# Side-chain replacements in a minibinder against a DUF2795 domain-containing protein

The target was a bacterial DUF2795 domain-containing protein.

Target sequence: MASQQSGGSNSMFIDMQKALKGIDYPADKQTLLDTARSNGASEEIMNALDALPDQQYESPAAVSKAVGQEE

Starting minibinder: SLLRIYRAYKRMRRKLKKLLKKVTSKTLRAKIRELIRIINILLNNIEEVAANGTATDDDYDVWDWLYNYIDKTYKKLKRAAA

The predicted pose of the binder on its target:
Amino acid sequence: MASQQSGGSNSMFIDMQKALKGIDYPADKQTLLDTARSNGASEEIMNALDALPDQQYESPAAVSKAVGQEE
Amino acid sequence: SLLRIYRAYKRMRRKLKKLLKKVTSKTLRAKIRELIRIINILLNNIEEVAANGTATDDDYDVWDWLYNYIDKTYKKLKRAAA
């Protein structure tokens, strides 16, 4: 099927940053969710953000690191 | 253009590598390396999109936004290292 490891054209990081473009940091979990929803984020991205601890995130790197730690 | 953005990211990576050589703070060095890792991801993404001819407005928007974030953060790190 279309989505699979064979894609390799976009990473989770790139898709996450597309979902969060325009956000002001620092941002809390609710702001991340609101921004991502407004930008039309996929269910995968929304689920990853929803799993995050409810805290302040200082940067795009902080969000991506926290998402990568949620297994 | 793709080439201009690609070259801009390569220049920013060079600046960060130079800054990394000057900085001894463990915390600042970790932040600099984090930015370099992000740039490497973006360079690979730009290369892939260029090879496939699949660039979209969203791609340019995220590349531009992240460049500005990285540039702003670089300036903060440079001031902190001074």

All structures and binding outcomes described here were computed, and none was measured.

## 1. I38V+L66I+N68Y

Introduced into the starting design, I38V+L66I+N68Y produced a predicted loss in binding. On the binder's second helix, the smaller Val38 still met target Phe13, and Leu42 gained contact with target Phe13 and Ile14. On the third helix, Ile66 added target Pro60 to its existing partner, Gln17, while position 68 stayed clear of the interface. These contacts did not explain the loss, and the starting sequence remained the working design.

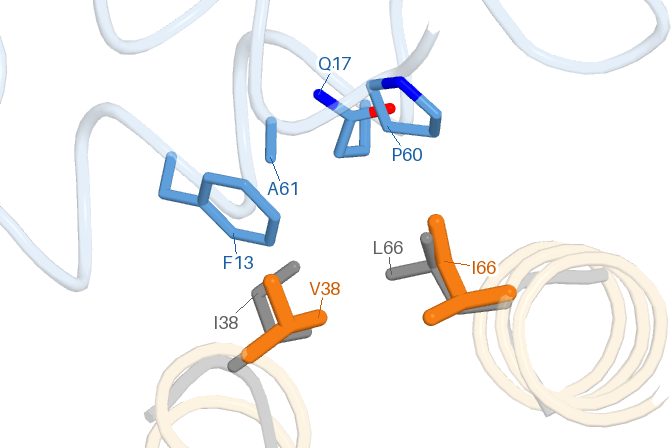
L66I and I38V near target Phe13, Gln17, Pro60 and Ala61, with old side chains gray, new ones orange and target residues blue. Here and below, any dashes link polar atoms that lie close in one sampled model; a bond that most other predictions lack is treated as absent in the text.

## 2. D58V+W65N

Predicted binding after D58V+W65N was reduced. Both positions lay on the binder's third helix. Val58 touched target Lys18 but could not replace the aspartate's salt bridge to Lys21. Trp65 had covered target Lys21, Gly22, Ile23, Tyr25 and Pro60, whereas the small, polar asparagine made no lasting contact. Either loss could have contributed.

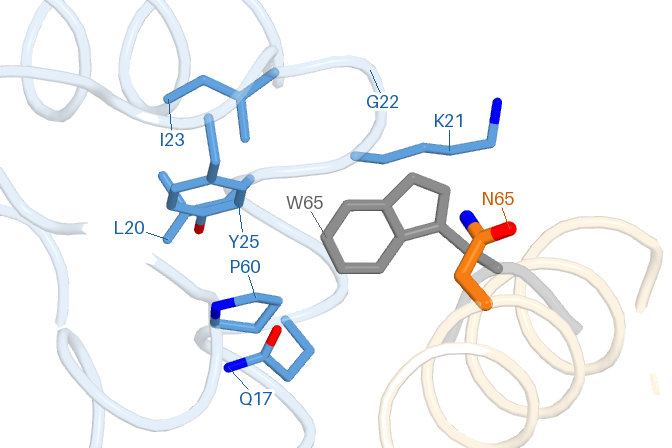
W65N beside target Lys21, Gly22, Ile23, Tyr25 and Pro60.

## 3. N45D+D58V

Compared with the working design, N45D+D58V gave looser predicted binding. The variant could not be placed reliably on the target, so its contacts were unknown. It put a charge on the second helix where Asn45 had rested against the target's nonpolar Ile14, and again removed the carboxylate paired with target Lys21.

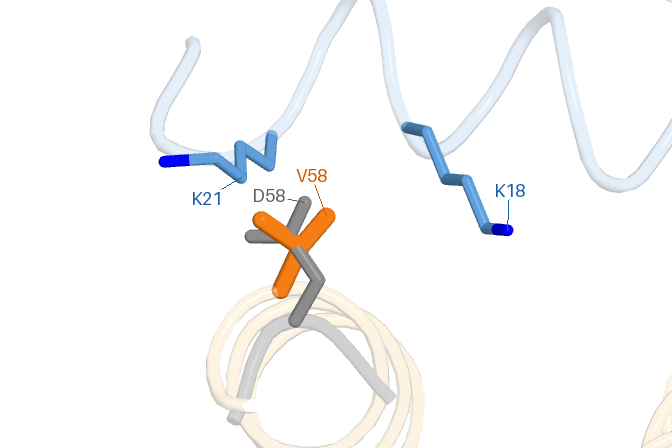
D58V near target Lys18 and Lys21.

## 4. N45D+W65N+Y69W

The N45D+W65N+Y69W variant lost predicted affinity. Asp45 still touched target Ile14, and on the third helix the larger Trp69 extended the tyrosine's coverage of target Ser59 and Pro60 to Ala61. Asn65 again lacked a steady partner, a loss that the broader ring at 69 apparently did not offset.

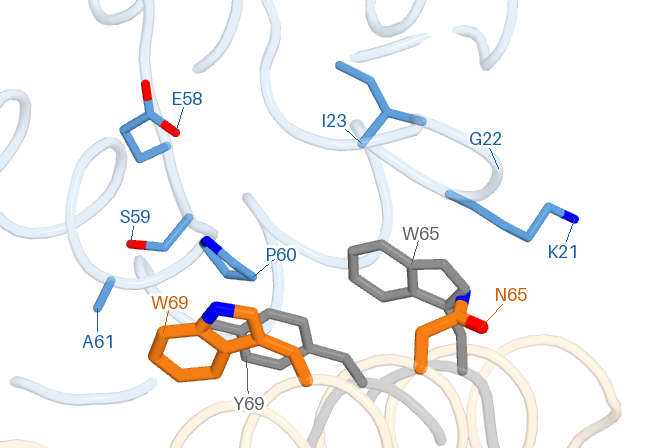
Y69W and W65N with target Lys21, Gly22, Ile23, Ser59, Pro60 and Ala61.

## 5. N45F+E48T+D61W

In the working design, N45F+E48T+D61W produced a large predicted loss in binding. No dependable model of the complex emerged. Binder Glu48 had made no steady contact, but Asn45 had met target Ile14, and Asp61, on the third helix, had formed a salt bridge with target Lys21. Crowding by either new ring was possible but could not be established.

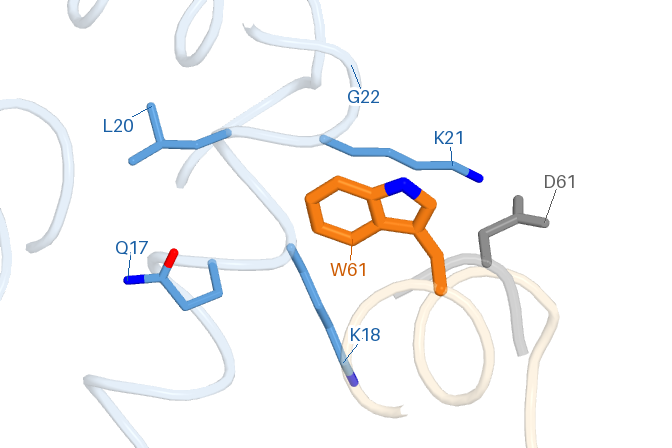
D61W near target Gln17, Lys18, Lys21 and Gly22.

## 6. N45H+D58E+W65H

After N45H+D58E+W65H, computed binding was reduced. His45 stayed against target Ile14, but the longer Glu58 lay against target Lys18 and lost the Lys21 salt bridge despite keeping its charge. His65 touched target Lys21 and hydrogen-bonded to the Gly22 backbone, yet gave up Ile23, Tyr25 and Pro60. Elsewhere, binder Tyr69 gained target Tyr25 and binder Ile41 lost target Ile14. The new contacts seemed insufficient to replace the old.

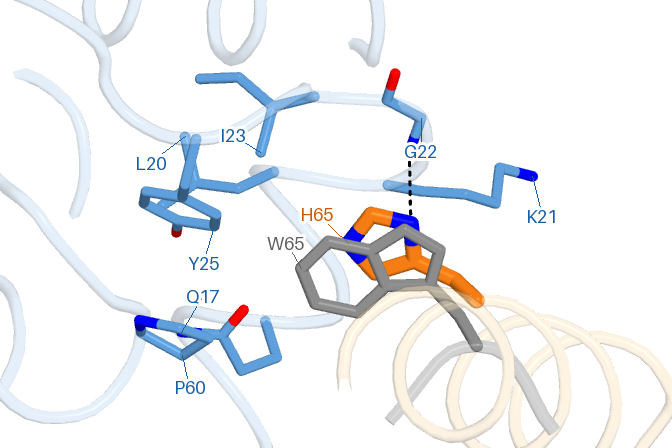
W65H beside target Lys21, Gly22, Ile23, Tyr25 and Pro60.

## 7. I38V+Y69W

Relative to the working design, I38V+Y69W gave roughly equivalent predicted binding. Val38 retained target Phe13, and Trp69 reached target Ala61 as well as Ser59 and Pro60. Both replacements may have been neutral, or their effects may have cancelled. Neither was carried forward.

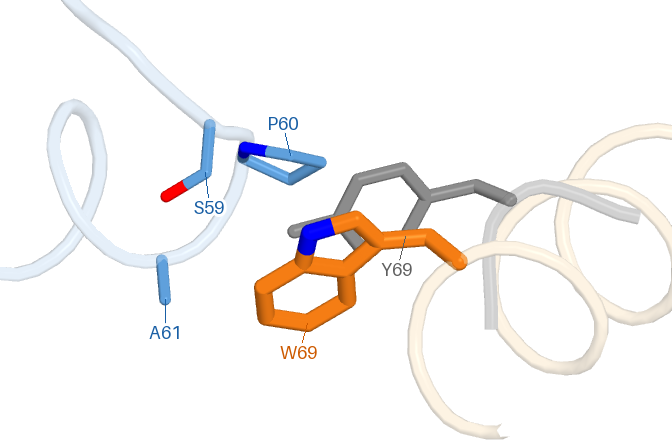
Y69W against target Ser59, Pro60 and Ala61.

## 8. L42M+L66I+Y69W

The L42M+L66I+Y69W variant gained predicted affinity and became the working design. Binder Leu42 had only grazed target Ile14, whereas the longer, flexible methionine lay against both Phe13 and Ile14. Ile66 added target Pro60 to Gln17, and Trp69 kept target Ser59 and Pro60. Fuller nonpolar packing plausibly accounted for the gain. Only Met42 had not been tried before, but its contribution was not isolated.

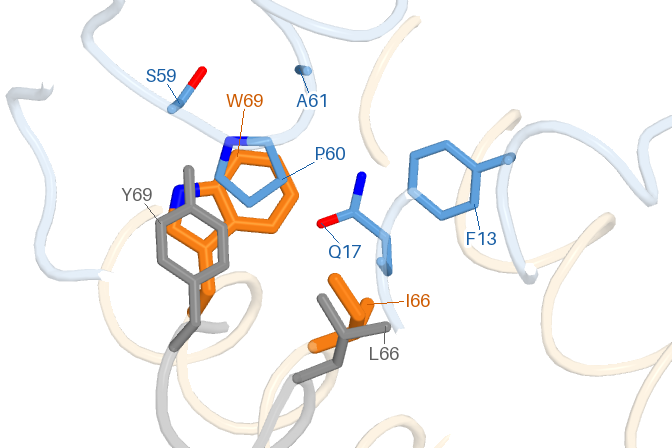
Y69W and L66I with target Phe13, Gln17, Ser59, Pro60 and Ala61.

## 9. N45D+W65N

Introduced into the new working design, N45D+W65N produced a predicted loss in binding. Asp45 remained against target Ile14. Trp65 had by now been touching only target Tyr25 and Pro60, and asparagine held neither. Binder Asp61 also lost both its packing and its salt bridge with target Lys21, so the disturbance extended beyond the replaced residues.

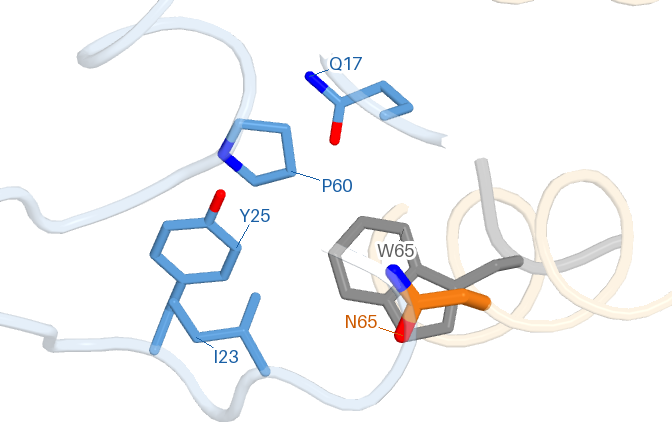
W65N near target Ile23, Tyr25 and Pro60.

## 10. N45H+W65H

Predicted binding after N45H+W65H was essentially unchanged, and the pair was not retained. His45 preserved the contact with target Ile14, while His65 made no persistent contact. Losing the tryptophan's packing on target Tyr25 and Pro60 was thus tolerable here, suggesting that the charge at 45 or the broken Lys21 salt bridge had mattered in the previous variant.

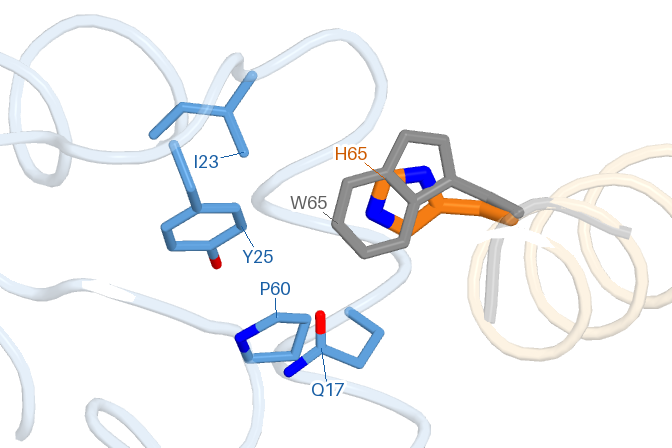
W65H near target Ile23, Tyr25 and Pro60.

## 11. W65S+W69T

Compared with the working design, W65S+W69T gave much looser predicted binding. The variant had no reliable bound position. Two large rings that together covered target Tyr25, Ser59 and Pro60 had become short hydroxyl side chains, which probably left too little surface to hold this end of the third helix against the target.

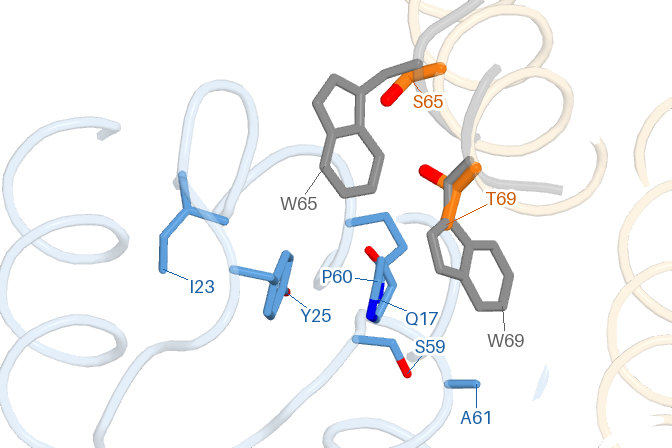
W69T and W65S with target Tyr25, Ser59, Pro60 and Ala61.

## 12. I38V+I41F

The I38V+I41F variant lost predicted affinity. Binder Ile38 had been touching target Phe13 and Ala61, and valine, one carbon smaller, reached only Phe13. One helical turn away, Phe41 met target Asn10 and Phe13 just as isoleucine had. The ring therefore found no new partner, although either replacement could have caused the decline.

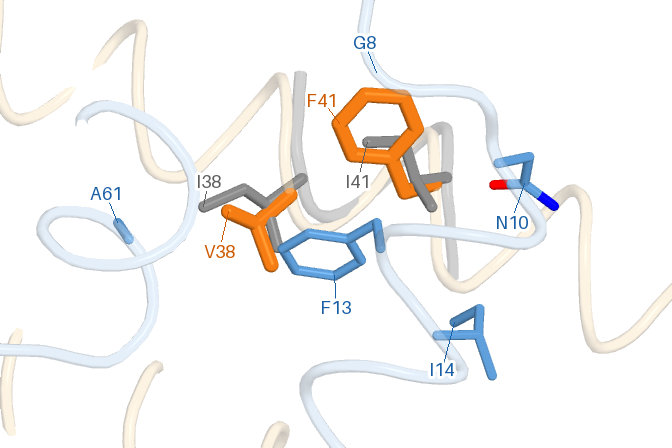
I41F and I38V with target Asn10, Phe13, Ile14 and Ala61.

## 13. D61Y+W65F

In the working design, D61Y+W65F produced a large predicted gain in binding, and both replacements were carried forward. Tyr61 gave up the salt bridge with target Lys21 but still lay along that residue and added a hydrogen bond to the Gly22 backbone. Phe65 kept target Tyr25 and released Pro60. Tyrosine can cover a lysine's aliphatic stem while offering a hydroxyl to exposed backbone, and the smaller ring at 65 may have made room for it. The two effects were not separated.

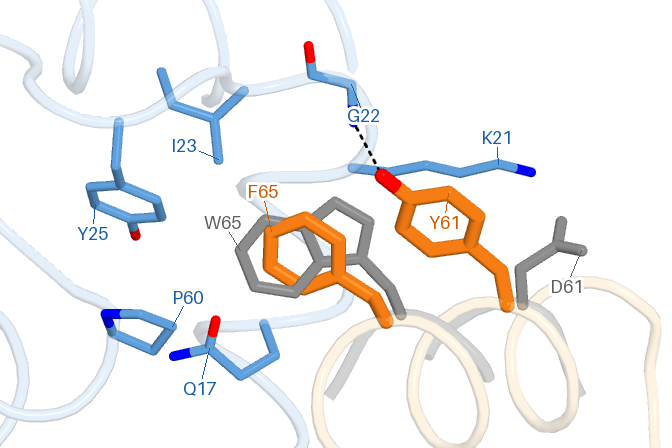
W65F and D61Y with target Lys21, Gly22, Tyr25 and Pro60.

## 14. E34W+E48L

After E34W+E48L, computed binding was greatly reduced. On the second helix, Trp34 kept the glutamate's contact with target Ala61 and added target Lys65, while position 48 remained out of contact. The extra packing did not explain the result. Removing two negative charges may have weakened attraction to the target's lysines, although neither glutamate had formed a salt bridge with them.

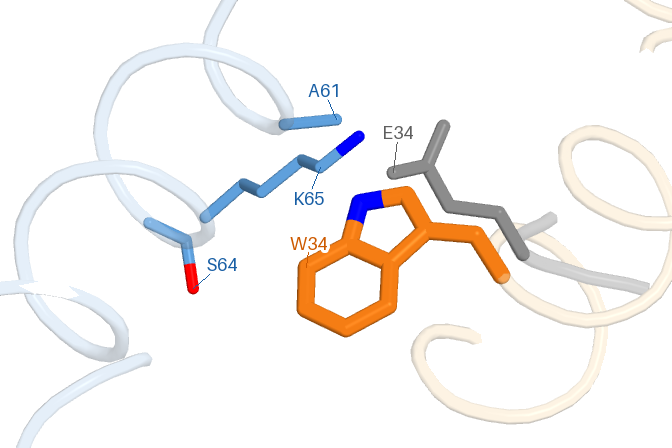
E34W near target Ala61 and Lys65.

## 15. E34F+V62G

Relative to the working design, E34F+V62G gave far looser predicted binding. The modelled complex was too uncertain to assign contacts. A ring again displaced binder Glu34 beside target Ala61. Glycine removed the third-helix side chain that had rested on target Gln17 and Lys18, and may also have destabilized that helix.

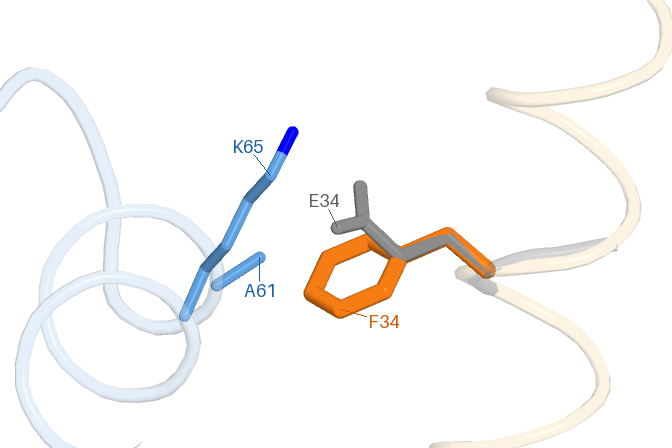
E34F, with the variant laid onto the earlier design's pose, near target Ala61 and Lys65.

## 16. I38V+N45H+I66L

The I38V+N45H+I66L variant lost predicted affinity. His45 kept target Ile14, and Leu66 met target Phe13, Gln17 and Pro60 as isoleucine had. The one contact lost was again between binder position 38 and target Ala61, which pointed to the valine without excluding a poorer fit at the other two positions.

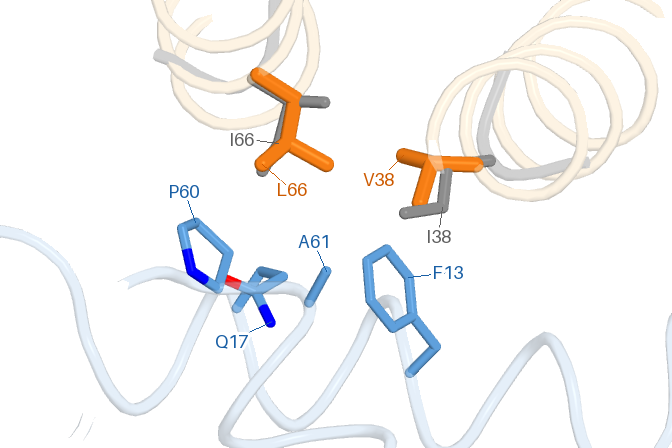
I66L and I38V with target Phe13, Gln17, Pro60 and Ala61.

## 17. N45W+W69I

Introduced into the working design, N45W+W69I produced a large predicted loss in binding. No trustworthy binding arrangement was found. Tryptophan may have been too bulky beside target Ile14, as phenylalanine may have been earlier, and isoleucine lacked the broad face with which Trp69 had covered target Ser59, Pro60 and Ala61.

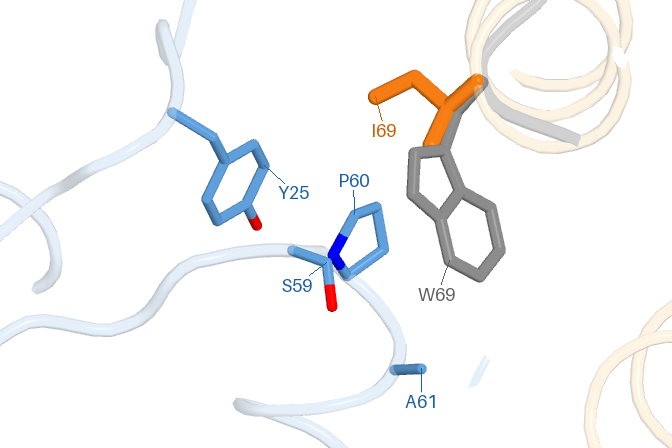
W69I, with the variant laid onto the earlier design's pose, near target Ser59, Pro60 and Ala61.

## What the predictions favored

The best design was variant 13, which carried L42M+D61Y+W65F+L66I+Y69W. It had a confidently modelled interface and was predicted to bind far better than the starting design.

Final minibinder: SLLRIYRAYKRMRRKLKKLLKKVTSKTLRAKIRELIRIINIMLNNIEEVAANGTATDDDYYVWDFIYNWIDKTYKKLKRAAA

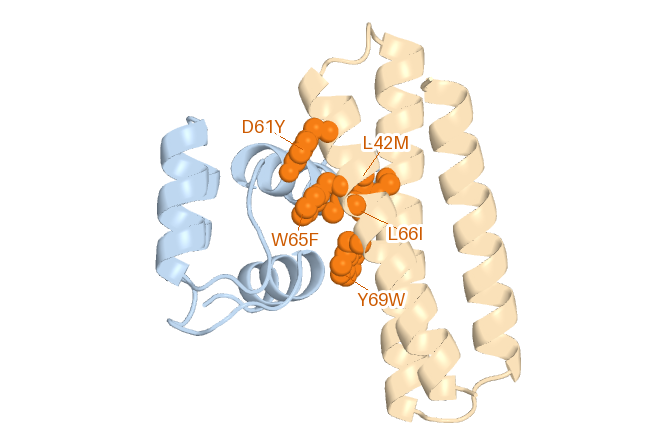
The whole final complex, with the target pale blue, the binder pale orange and side chains that differ from the start as orange spheres.

The predictions favored aliphatic side chains over target Phe13 and Ile14, supplied by Ile38, Ile41 and Met42 on the binder's second helix. On the third helix, Val62 covered target Gln17 and Lys18, and Ile66 spanned target Phe13, Gln17 and Pro60. Aromatic residues suited the adjoining surface: Tyr61 at target Lys21 and the Gly22 backbone, Phe65 at target Tyr25, and Trp69 across target Ser59, Pro60 and Ala61. Binder Asp58 and Asp59 supplied salt bridges to target Lys21 and Lys18, respectively, while Glu34 and the small, neutral Asn45 lay against target Ala61 and Ile14.

Because replacements were always combined, the cautions apply to those combinations. The predictions disfavored variants with a ring at binder position 34 or 41, aspartate or a large hydrophobic ring at 45, loss of Asp58, glycine at 62, asparagine or serine at 65, or a nonaromatic residue at 69. Valine at 38 never accompanied a gain. Added bulk was not enough in itself, and the favored design combined close nonpolar packing with well-placed polar partners.